Researcher: The target is a VCBS repeat-containing protein from Caulobacter: MSLFLALLVSAILPGPISGDFDHDGKTDTARIHRAGDGGYVLEISRGAAPGAPARIDLGRSAPNYMVPAENGGVVATVCGKGLGAKTDPCPRASVQVTRGDLLLGASEASEAVLIWDGQTFRQDWLSD

The starting antibody Fv is: VH: QVQLVQSGAEVKKPGSSVKVSCKASGGTFSELRIHWVRQAPGQGLEWMGIIGVAKQKTYYNQRFKGRVTITADESTSTAYMELSSLRSEDTAVYYCARAVTLGGSPNVLDVWGQGTLVTVSS VL: DIVMTQTPLSLSVTPGQPASISCRSSQSLLLSYGINFLHWYLQKPGQSPQLLIYEASNRFSGVPDRFSGSGSGTDFTLKISRVEAEDVGVYYCMQVLDAPYTFGQGTKLEIK

Here is the predicted structure of the unmutated complex.
Amino acid sequence: MSLFLALLVSAILPGPISGDFDHDGKTDTARIHRAGDGGYVLEISRGAAPGAPARIDLGRSAPNYMVPAENGGVVATVCGKGLGAKTDPCPRASVQVTRGDLLLGASEASEAVLIWDGQTFRQDWLSD
Amino acid sequence: QVQLVQSGAEVKKPGSSVKVSCKASGGTFSELRIHWVRQAPGQGLEWMGIIGVAKQKTYYNQRFKGRVTITADESTSTAYMELSSLRSEDTAVYYCARAVTLGGSPNVLDVWGQGTLVTVSS
Amino acid sequence: DIVMTQTPLSLSVTPGQPASISCRSSQSLLLSYGINFLHWYLQKPGQSPQLLIYEASNRFSGVPDRFSGSGSGTDFTLKISRVEAEDVGVYYCMQVLDAPYTFGQGTKLEIK
């Protein structure tokens, strides 16, 4: 594989986007970038704490969309549907999604929601 | 058929720690998810936490504020629950229980250990 | 935390008569796929809890058919069509929708 071909295979990343992802009324910004180790990181800069962005390790697969939730509601998690690794704990069989919560994933594959719990953004899988 | 056998009763002083064991037999230990539940004398059941043995993933009831540690040892097929900074209100019977997926629910507790009485007194 | 409320807390029943125990949750336990994340356990005197009913209405293997569960969302009922002496103990409902998982207070069933 030539060096030129490797540069052309770079993932197209969604975002950045702005919204109120922690629901405090201040604008937040979410951005995905490639880490030095070849993985991907979601970085959320909260309007309330711009010098202390949250960073979520996305692993080695880039999402192809990142959008605010258009509707709220109680949504089953992957483990609540009886899916995913059955040896893992399933602490939440559902989550309350609030309009404007950050969603990210790969179309027709996986989707996760990021929910602010007062200290960190918690990632919960809604589909795989 | 899985069986869960727990360690014997313990008497502890306030401020100390206790580590209760839960030995599994039958089935494949690495596939188990083990819950811990306690019951104070004359009272109801209180959920403490869960471990998925394969990846040692844990989730704790935050009421215990980090005093609970749940572990598993695959070489001995044994799960452990350690409760630190013991108080008199921690006097209870402590149970381990296996979770299975039945129907669509992943946390059905179909097998329980016999229980371990921990008494915390001065 | 999801609060589970049982009524009654104590029940005294003549052998052969029916018994009914109510369990209410502070929020719906029903997911969009029609599953209620609510289970029933019996703790006989001096014993560990044992599973009776899972997902509100399914009898666990080996549970006599005189036990039945019903209800959905926030309101659930456990019924015993004809109480027998071996049915004495404390009955608990448990939600497993969202951790920390929580139990009802328990309903003590006694024989008159």
């Amino acid at each position: 594989m030539s060096l030129f071909l490797a540069l052309l295979v770079s993932a197209i990343l969604p975002g950045p986007i702005s919204g109120d992802f922690d629901h405090d009324g201040k604008t937040d910004t979410a951005r995905i970038h490639r880490a030095g180790d070849g993985g991907y990181v979601l970085e959320i800069s909260r309007g309330a704490a711009p010098g202390a962005p949250a960073r979520i390790d996305l692993g080695r697969s880039a999402p192809n969309y990142m959008v605010p939730a258009e509707n709220g509601g109680v949504v089953a998690t992957v483990c609540g549907k009886g899916l995913g690794a059955k040896t893992d704990p399933c602490p939440r069989a559902s989550v309350q999604v609030t309009r404007g919560d950050l969603l990210l994933g790969a179309s027709e594959a996986s989707e996760a929601v990021l929910i602010w719990d007062g200290q960190t953004f918690r990632q919960d899988w809604l589909s795989d | 058929q899985v069986q869960l056998v727990q360690s014997g009763a313990e008497v502890k002083k306030p401020g100390s720690s206790v580590k209760v064991s839960c030995k599994a037999s039958g089935g494949t230990f690495s596939e188990l998810r083990i819950h811990w539940v306690r019951q104070a004398p004359g009272q109801g059941l209180e959920w403490m936490g869960i471990i998925g043995v394969a990846k040692q993933k844990t989730y704790y009831n935050q009421r215990f504020k980090g005093r609970v540690t749940i572990t598993a040892d695959e070489s001995t097929s044994t799960a452990y629950m350690e409760l630190s900074s013991l108080r008199s209100e921690d006097t209870a019977v402590y149970y381990c229980a296996r979770a299975v997926t039945l129907g669509g629910s992943p946390n059905v507790l179909d097998v329980w250990g016999q229980g371990t009485l921990v008494t915390v007194s001065s | 935390d999801i609060v589970m409320t049982q009524t009654p807390l104590s029940l005294s029943v003549t052998p052969g008569q029916p018994a009914s125990i109510s369990c209410r949750s502070s929020q719906s336990l029903l997911l969009s796929y029609g599953i209620n994340f609510l289970h029933w356990y019996l703790q006989k005197p001096g014993q560990s809890p044992q599973l009776l009913i899972y997902e509100a209405s399914n009898r666990f293997s080996g549970v006599p058919d005189r036990f039945s569960g019903s209800g959905s969302g926030t309101d659930f009922t456990l019924k015993i069509s004809r109480v027998e002496a071996e049915d004495v103990g404390v009955y608990y409902c448990m939600q497993v929708l969202d951790a920390p998982y929580t139990f009802g207070q328990g309903t003590k069933l006694e024989i008159k």

Modeller: All structures and effects here come from computational predictions assessed at the interface, not from measurements.

Researcher: Numbering each chain sequentially, VH Arg33 hydrogen-bonds to the target's Lys86 backbone and touches Thr87 and Asp88. Is VH p.Arg33Thr a gain-of-affinity replacement?

Modeller: No, predicted affinity is essentially unchanged, so the start remains our reference. Threonine touches target Pro89 instead, perhaps offsetting the loss of arginine's contacts and of VH Lys57's salt bridge to target Asp88.

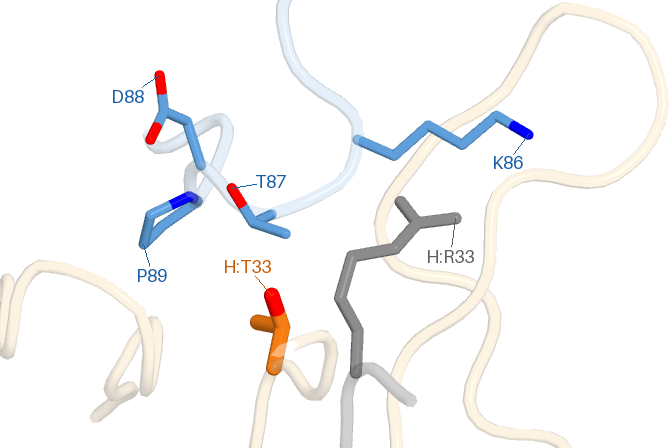
VH p.Arg33Thr, old side chain gray and new orange, with target Lys86 to Pro89 in blue. Dashes in these pictures mark polar contacts in a single prediction; the text goes by what most predictions agree on, which may be fewer bonds.

Researcher: VH Ser30 grazes target Thr87, while VL Tyr33 rests against target Ala76 and Lys81. If I introduce VH p.Ser30Asn and VL p.Tyr33Trp, does binding go down?

Modeller: No, modelled binding holds steady, and the reference stays. Asparagine remains peripheral and tryptophan keeps only Lys81, so the extra bulk apparently adds little.

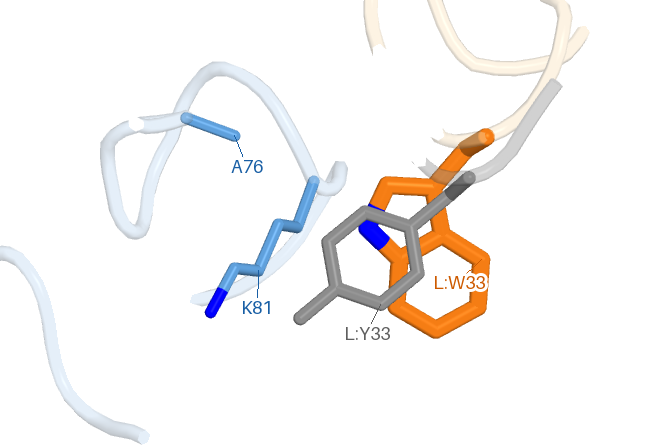
VL p.Tyr33Trp beside target Ala76 and Lys81.

Researcher: VH Pro106, in CDR-H3, contacts target Cys90. Does VH p.Pro106Tyr enhance binding?

Modeller: Yes, it enhances predicted binding and becomes the reference. Tyrosine keeps Cys90, reaches target Cys79, Gly82 and Gly84 to Lys86, and hydrogen-bonds to the Gly84 and Ala85 backbones. Its ring probably fills space along this loop while its hydroxyl satisfies exposed backbone groups.

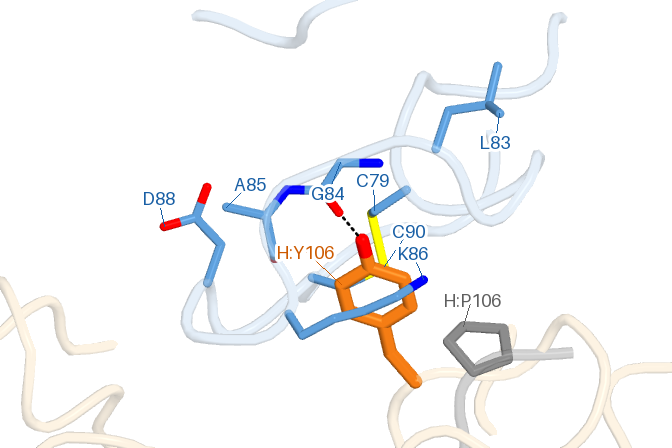
VH p.Pro106Tyr with target Cys79, Gly84, Ala85, Lys86 and Cys90.

Researcher: VL Leu97 shares a backbone hydrogen bond with target Ala93. How would you describe the impact of VL p.Leu97Tyr?

Modeller: Negative, most likely, in the prediction. Tyrosine keeps that bond, leans on Ala93 and hydrogen-bonds to target Ser94, while VH Asn107 loses its bond to the target's Pro89 backbone. These mixed changes don't clearly explain the decline.

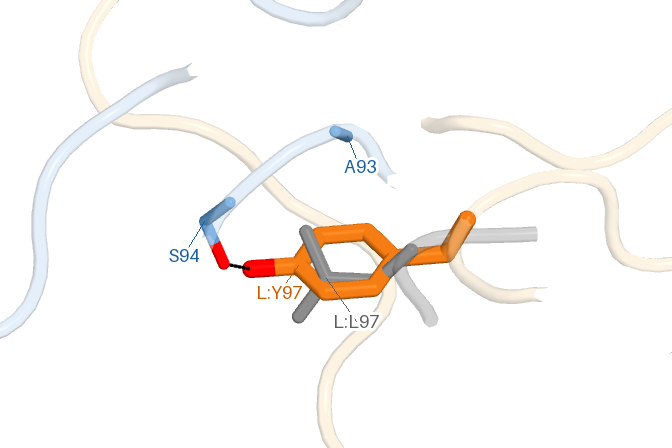
VL p.Leu97Tyr beside target Ala93 and Ser94.

Researcher: VH Arg33 now touches target Pro89 as well as Lys86 to Asp88. Would VH p.Arg33Ser help or hurt the interaction?

Modeller: Hurt, by prediction. Serine only brushes the loop, and the Lys86 hydrogen bond disappears. Unlike threonine in the earlier background, it may be too small to compensate through packing.

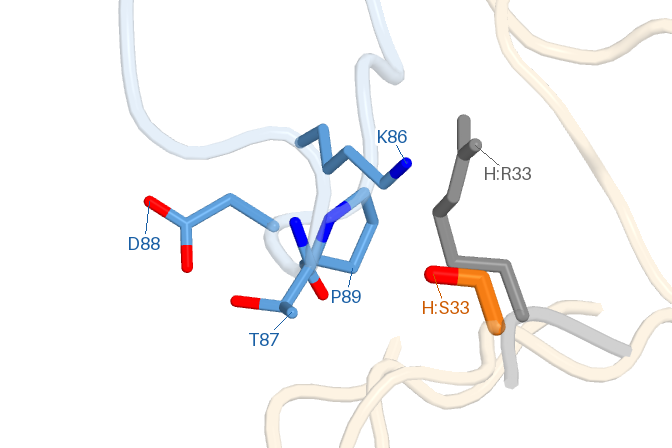
VH p.Arg33Ser with target Lys86 to Pro89.

Researcher: VH Ile50 sits against target Pro89. Does VH p.Ile50Asp give better affinity than the reference has?

Modeller: No, poorer predicted affinity. The binder adopts a different pose, with aspartate forming a salt bridge to target Arg60. Burying a charge against proline probably makes the original arrangement unfavorable.

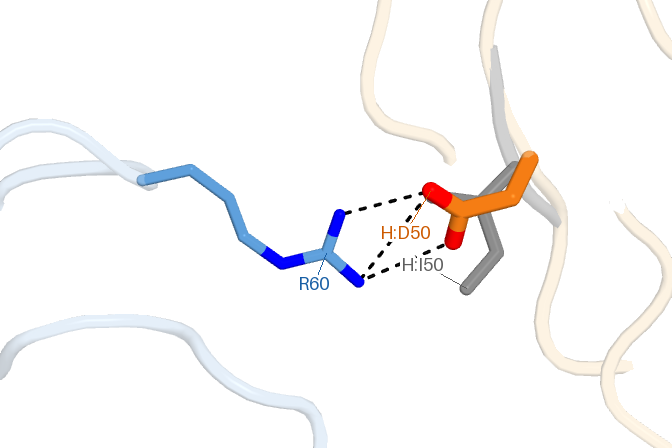
VH p.Ile50Asp near target Arg60, with the old binder overlaid on the new pose.

Researcher: VH Gly104 skims target Cys79, Gly80 and Gly82. Is VH p.Gly104Ile a gain-of-affinity replacement?

Modeller: Yes, computed affinity improves, making this the reference. Isoleucine settles against target Lys81 and Gly82, plausibly covering surface that glycine cannot reach. VH Tyr106 and VL Ser32 also gain hydrogen bonds to the target backbone, at Leu83 and Gly80 respectively.

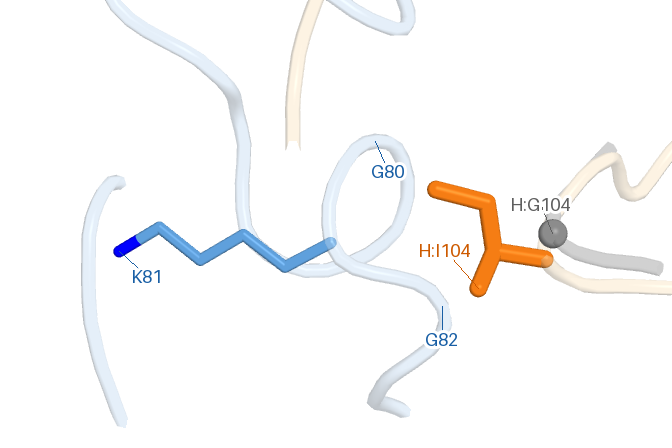
VH p.Gly104Ile beside target Gly80, Lys81 and Gly82.

Researcher: VL Asp98 scarcely reaches target Pro91 and Arg92; VL Tyr101 touches Pro91 and hydrogen-bonds to the target's Cys90 backbone. If I introduce VL p.Asp98Gln and VL p.Tyr101Phe, does binding go down?

Modeller: No, predicted binding goes up, and both enter the reference. Glutamine hydrogen-bonds to target Ser94's backbone and side chain, while phenylalanine keeps Pro91 but gives up the Cys90 bond. Glutamine's longer reach may matter, but this trial cannot apportion credit.

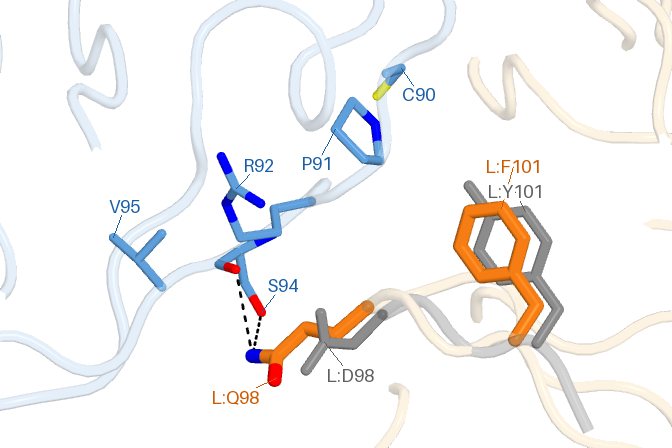
VL p.Asp98Gln and p.Tyr101Phe with target Cys90, Pro91, Arg92 and Ser94.

Researcher: VH Tyr106 hydrogen-bonds to the target backbone from Leu83 to Ala85; VL Ser32 bonds to target Gly80 and touches Lys81. Does combining VH p.Tyr106Trp and VL p.Ser32Arg enhance binding?

Modeller: No, it reduces modelled binding. Tryptophan still lies along the loop, but those hydrogen bonds vanish, and arginine puts positive charge near Lys81. Lost bonding, repulsion or both could be responsible.

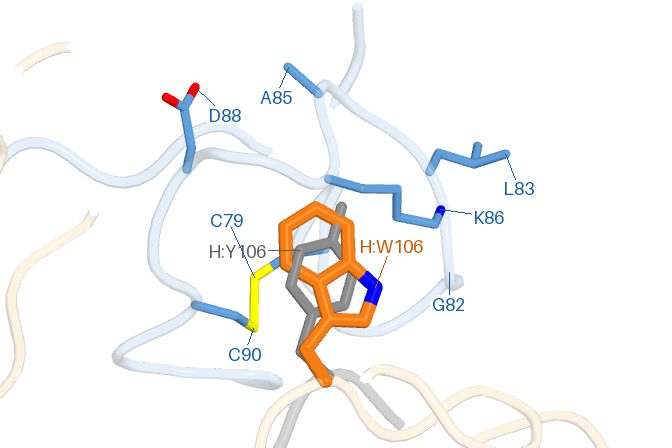
VH p.Tyr106Trp with target Cys79, Leu83, Ala85, Lys86 and Cys90.

Researcher: VL Leu31, in CDR-L1, nestles among target Ala76, Gly80, Ala93 and Ser94. How would you describe the impact of VL p.Leu31Phe?

Modeller: The expected effect is negative. Phenylalanine picks up target Val74 and Val75 but leaves Gly80 and Ala93, suggesting that the ring fits leucine's niche poorly.

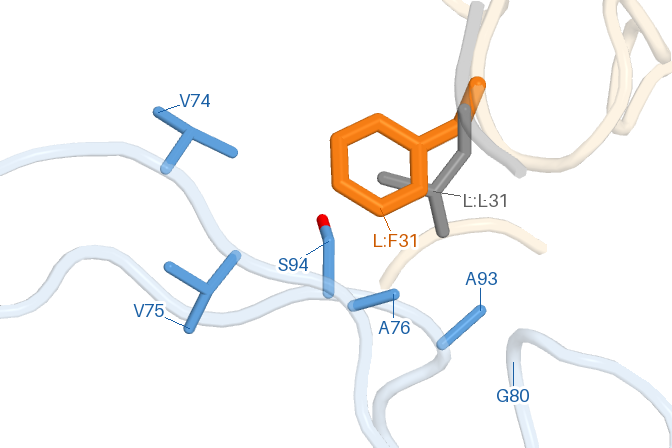
VL p.Leu31Phe with target Val74 to Ala76, Gly80, Ala93 and Ser94.

Researcher: Back to VL Ser32, with its target Gly80 bond and Lys81 contact. Would VL p.Ser32Val help or hurt?

Modeller: Neither, really, in the prediction, so serine stays. Valine retains Lys81, though the Gly80 bond and VL Tyr33's bond to the Lys81 backbone disappear. Nonpolar packing may compensate.

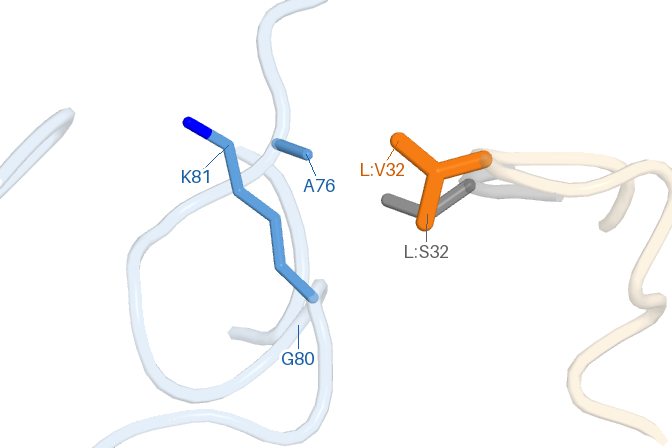
VL p.Ser32Val beside target Ala76, Gly80 and Lys81.

Researcher: VL Leu97 now touches target Ser94 besides bonding to Ala93. Does VL p.Leu97Ile give better affinity than the reference has?

Modeller: No, about equal computed affinity, and leucine stays. Isoleucine preserves both contacts, probably because it is similar in size and the bond uses only backbone atoms.

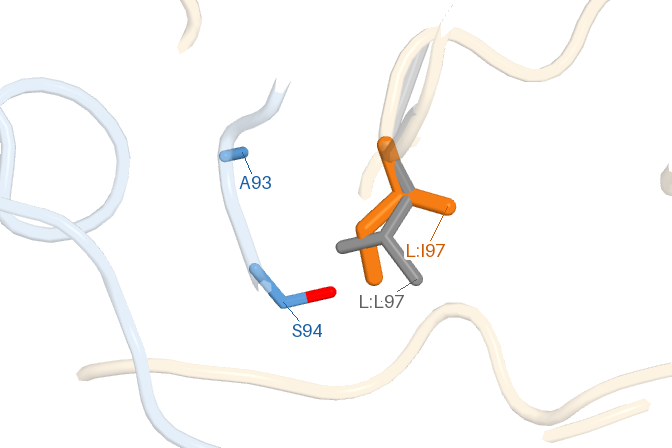
VL p.Leu97Ile beside target Ala93 and Ser94.

Researcher: Consider VL Leu31 again, against target Ala76, Gly80, Ala93 and Ser94. Is VL p.Leu31Lys a gain-of-affinity replacement?

Modeller: No, it sharply reduces predicted affinity. Lysine touches only target Val74 and Ser94, and contacts elsewhere loosen. Like phenylalanine, it leaves Gly80 and Ala93, and its charge probably suits this largely nonpolar patch even less.

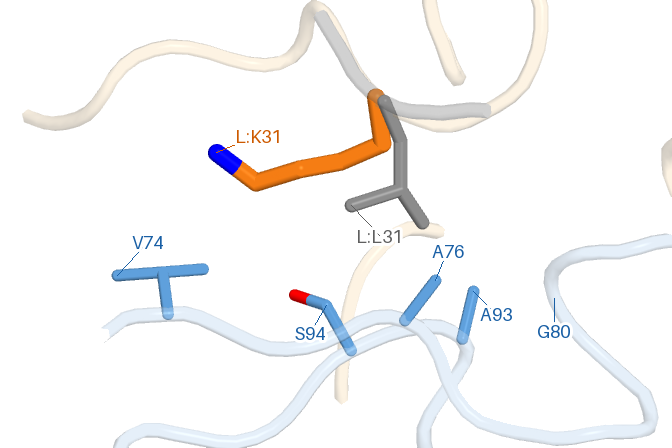
VL p.Leu31Lys with target Val74, Ala76, Gly80, Ala93 and Ser94.

Researcher: VL Gln98 hydrogen-bonds to target Ser94. If I introduce VL p.Gln98Ser, does binding go down?

Modeller: No, modelled binding holds steady, and the reference stands. Serine loses those bonds and only grazes target Pro91, Arg92 and Ser94. They therefore seem dispensable, which cautions against crediting them for the earlier paired gain.

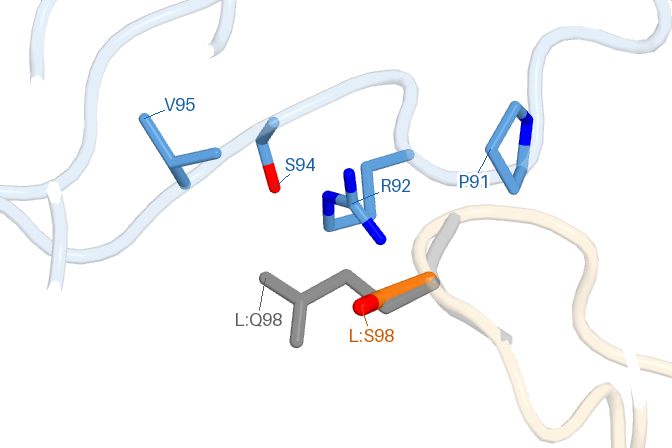
VL p.Gln98Ser with target Pro91, Arg92, Ser94 and Val95.

Researcher: Which design ranks highest overall?

Modeller: The one carrying VH p.Gly104Ile and p.Pro106Tyr with VL p.Asp98Gln and p.Tyr101Phe. It is predicted to bind far better than the start, with moderate confidence in its interface: VH: QVQLVQSGAEVKKPGSSVKVSCKASGGTFSELRIHWVRQAPGQGLEWMGIIGVAKQKTYYNQRFKGRVTITADESTSTAYMELSSLRSEDTAVYYCARAVTLGISYNVLDVWGQGTLVTVSS VL: DIVMTQTPLSLSVTPGQPASISCRSSQSLLLSYGINFLHWYLQKPGQSPQLLIYEASNRFSGVPDRFSGSGSGTDFTLKISRVEAEDVGVYYCMQVLQAPFTFGQGTKLEIK

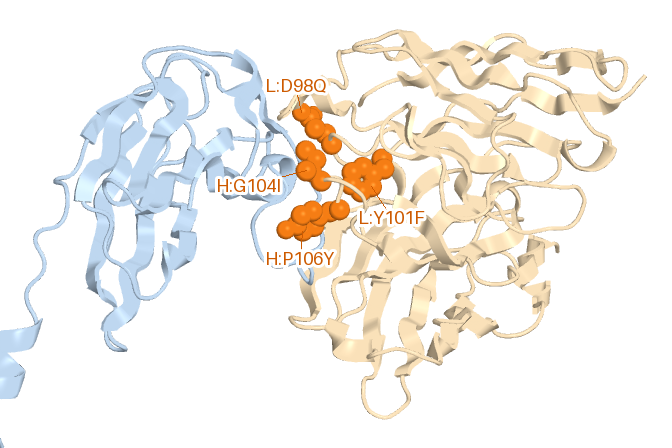
The final complex, target pale blue and binder pale orange, with side chains differing from the start as orange spheres.

Researcher: What does this target want from a binder?

Modeller: The predictions favor close packing and hydrogen bonds to the target backbone from Cys79 to Ala93. In CDR-H3, that means a hydroxyl-bearing ring, VH Tyr106, and a branched hydrophobe, VH Ile104. They also favor aliphatic VL Leu31 against target Ala76 and Ala93, VH Ile50 against target Pro89, and arginine over serine at VH 33. VL Phe101, against target Pro91, is supported only as part of a pair.

VL 32 tolerates valine, VL 97 isoleucine and VL 98 serine. Avoid lysine at VL 31, aspartate at VH 50, bulky rings at VL 31 or 97, and VH Trp106 combined with VL Arg32.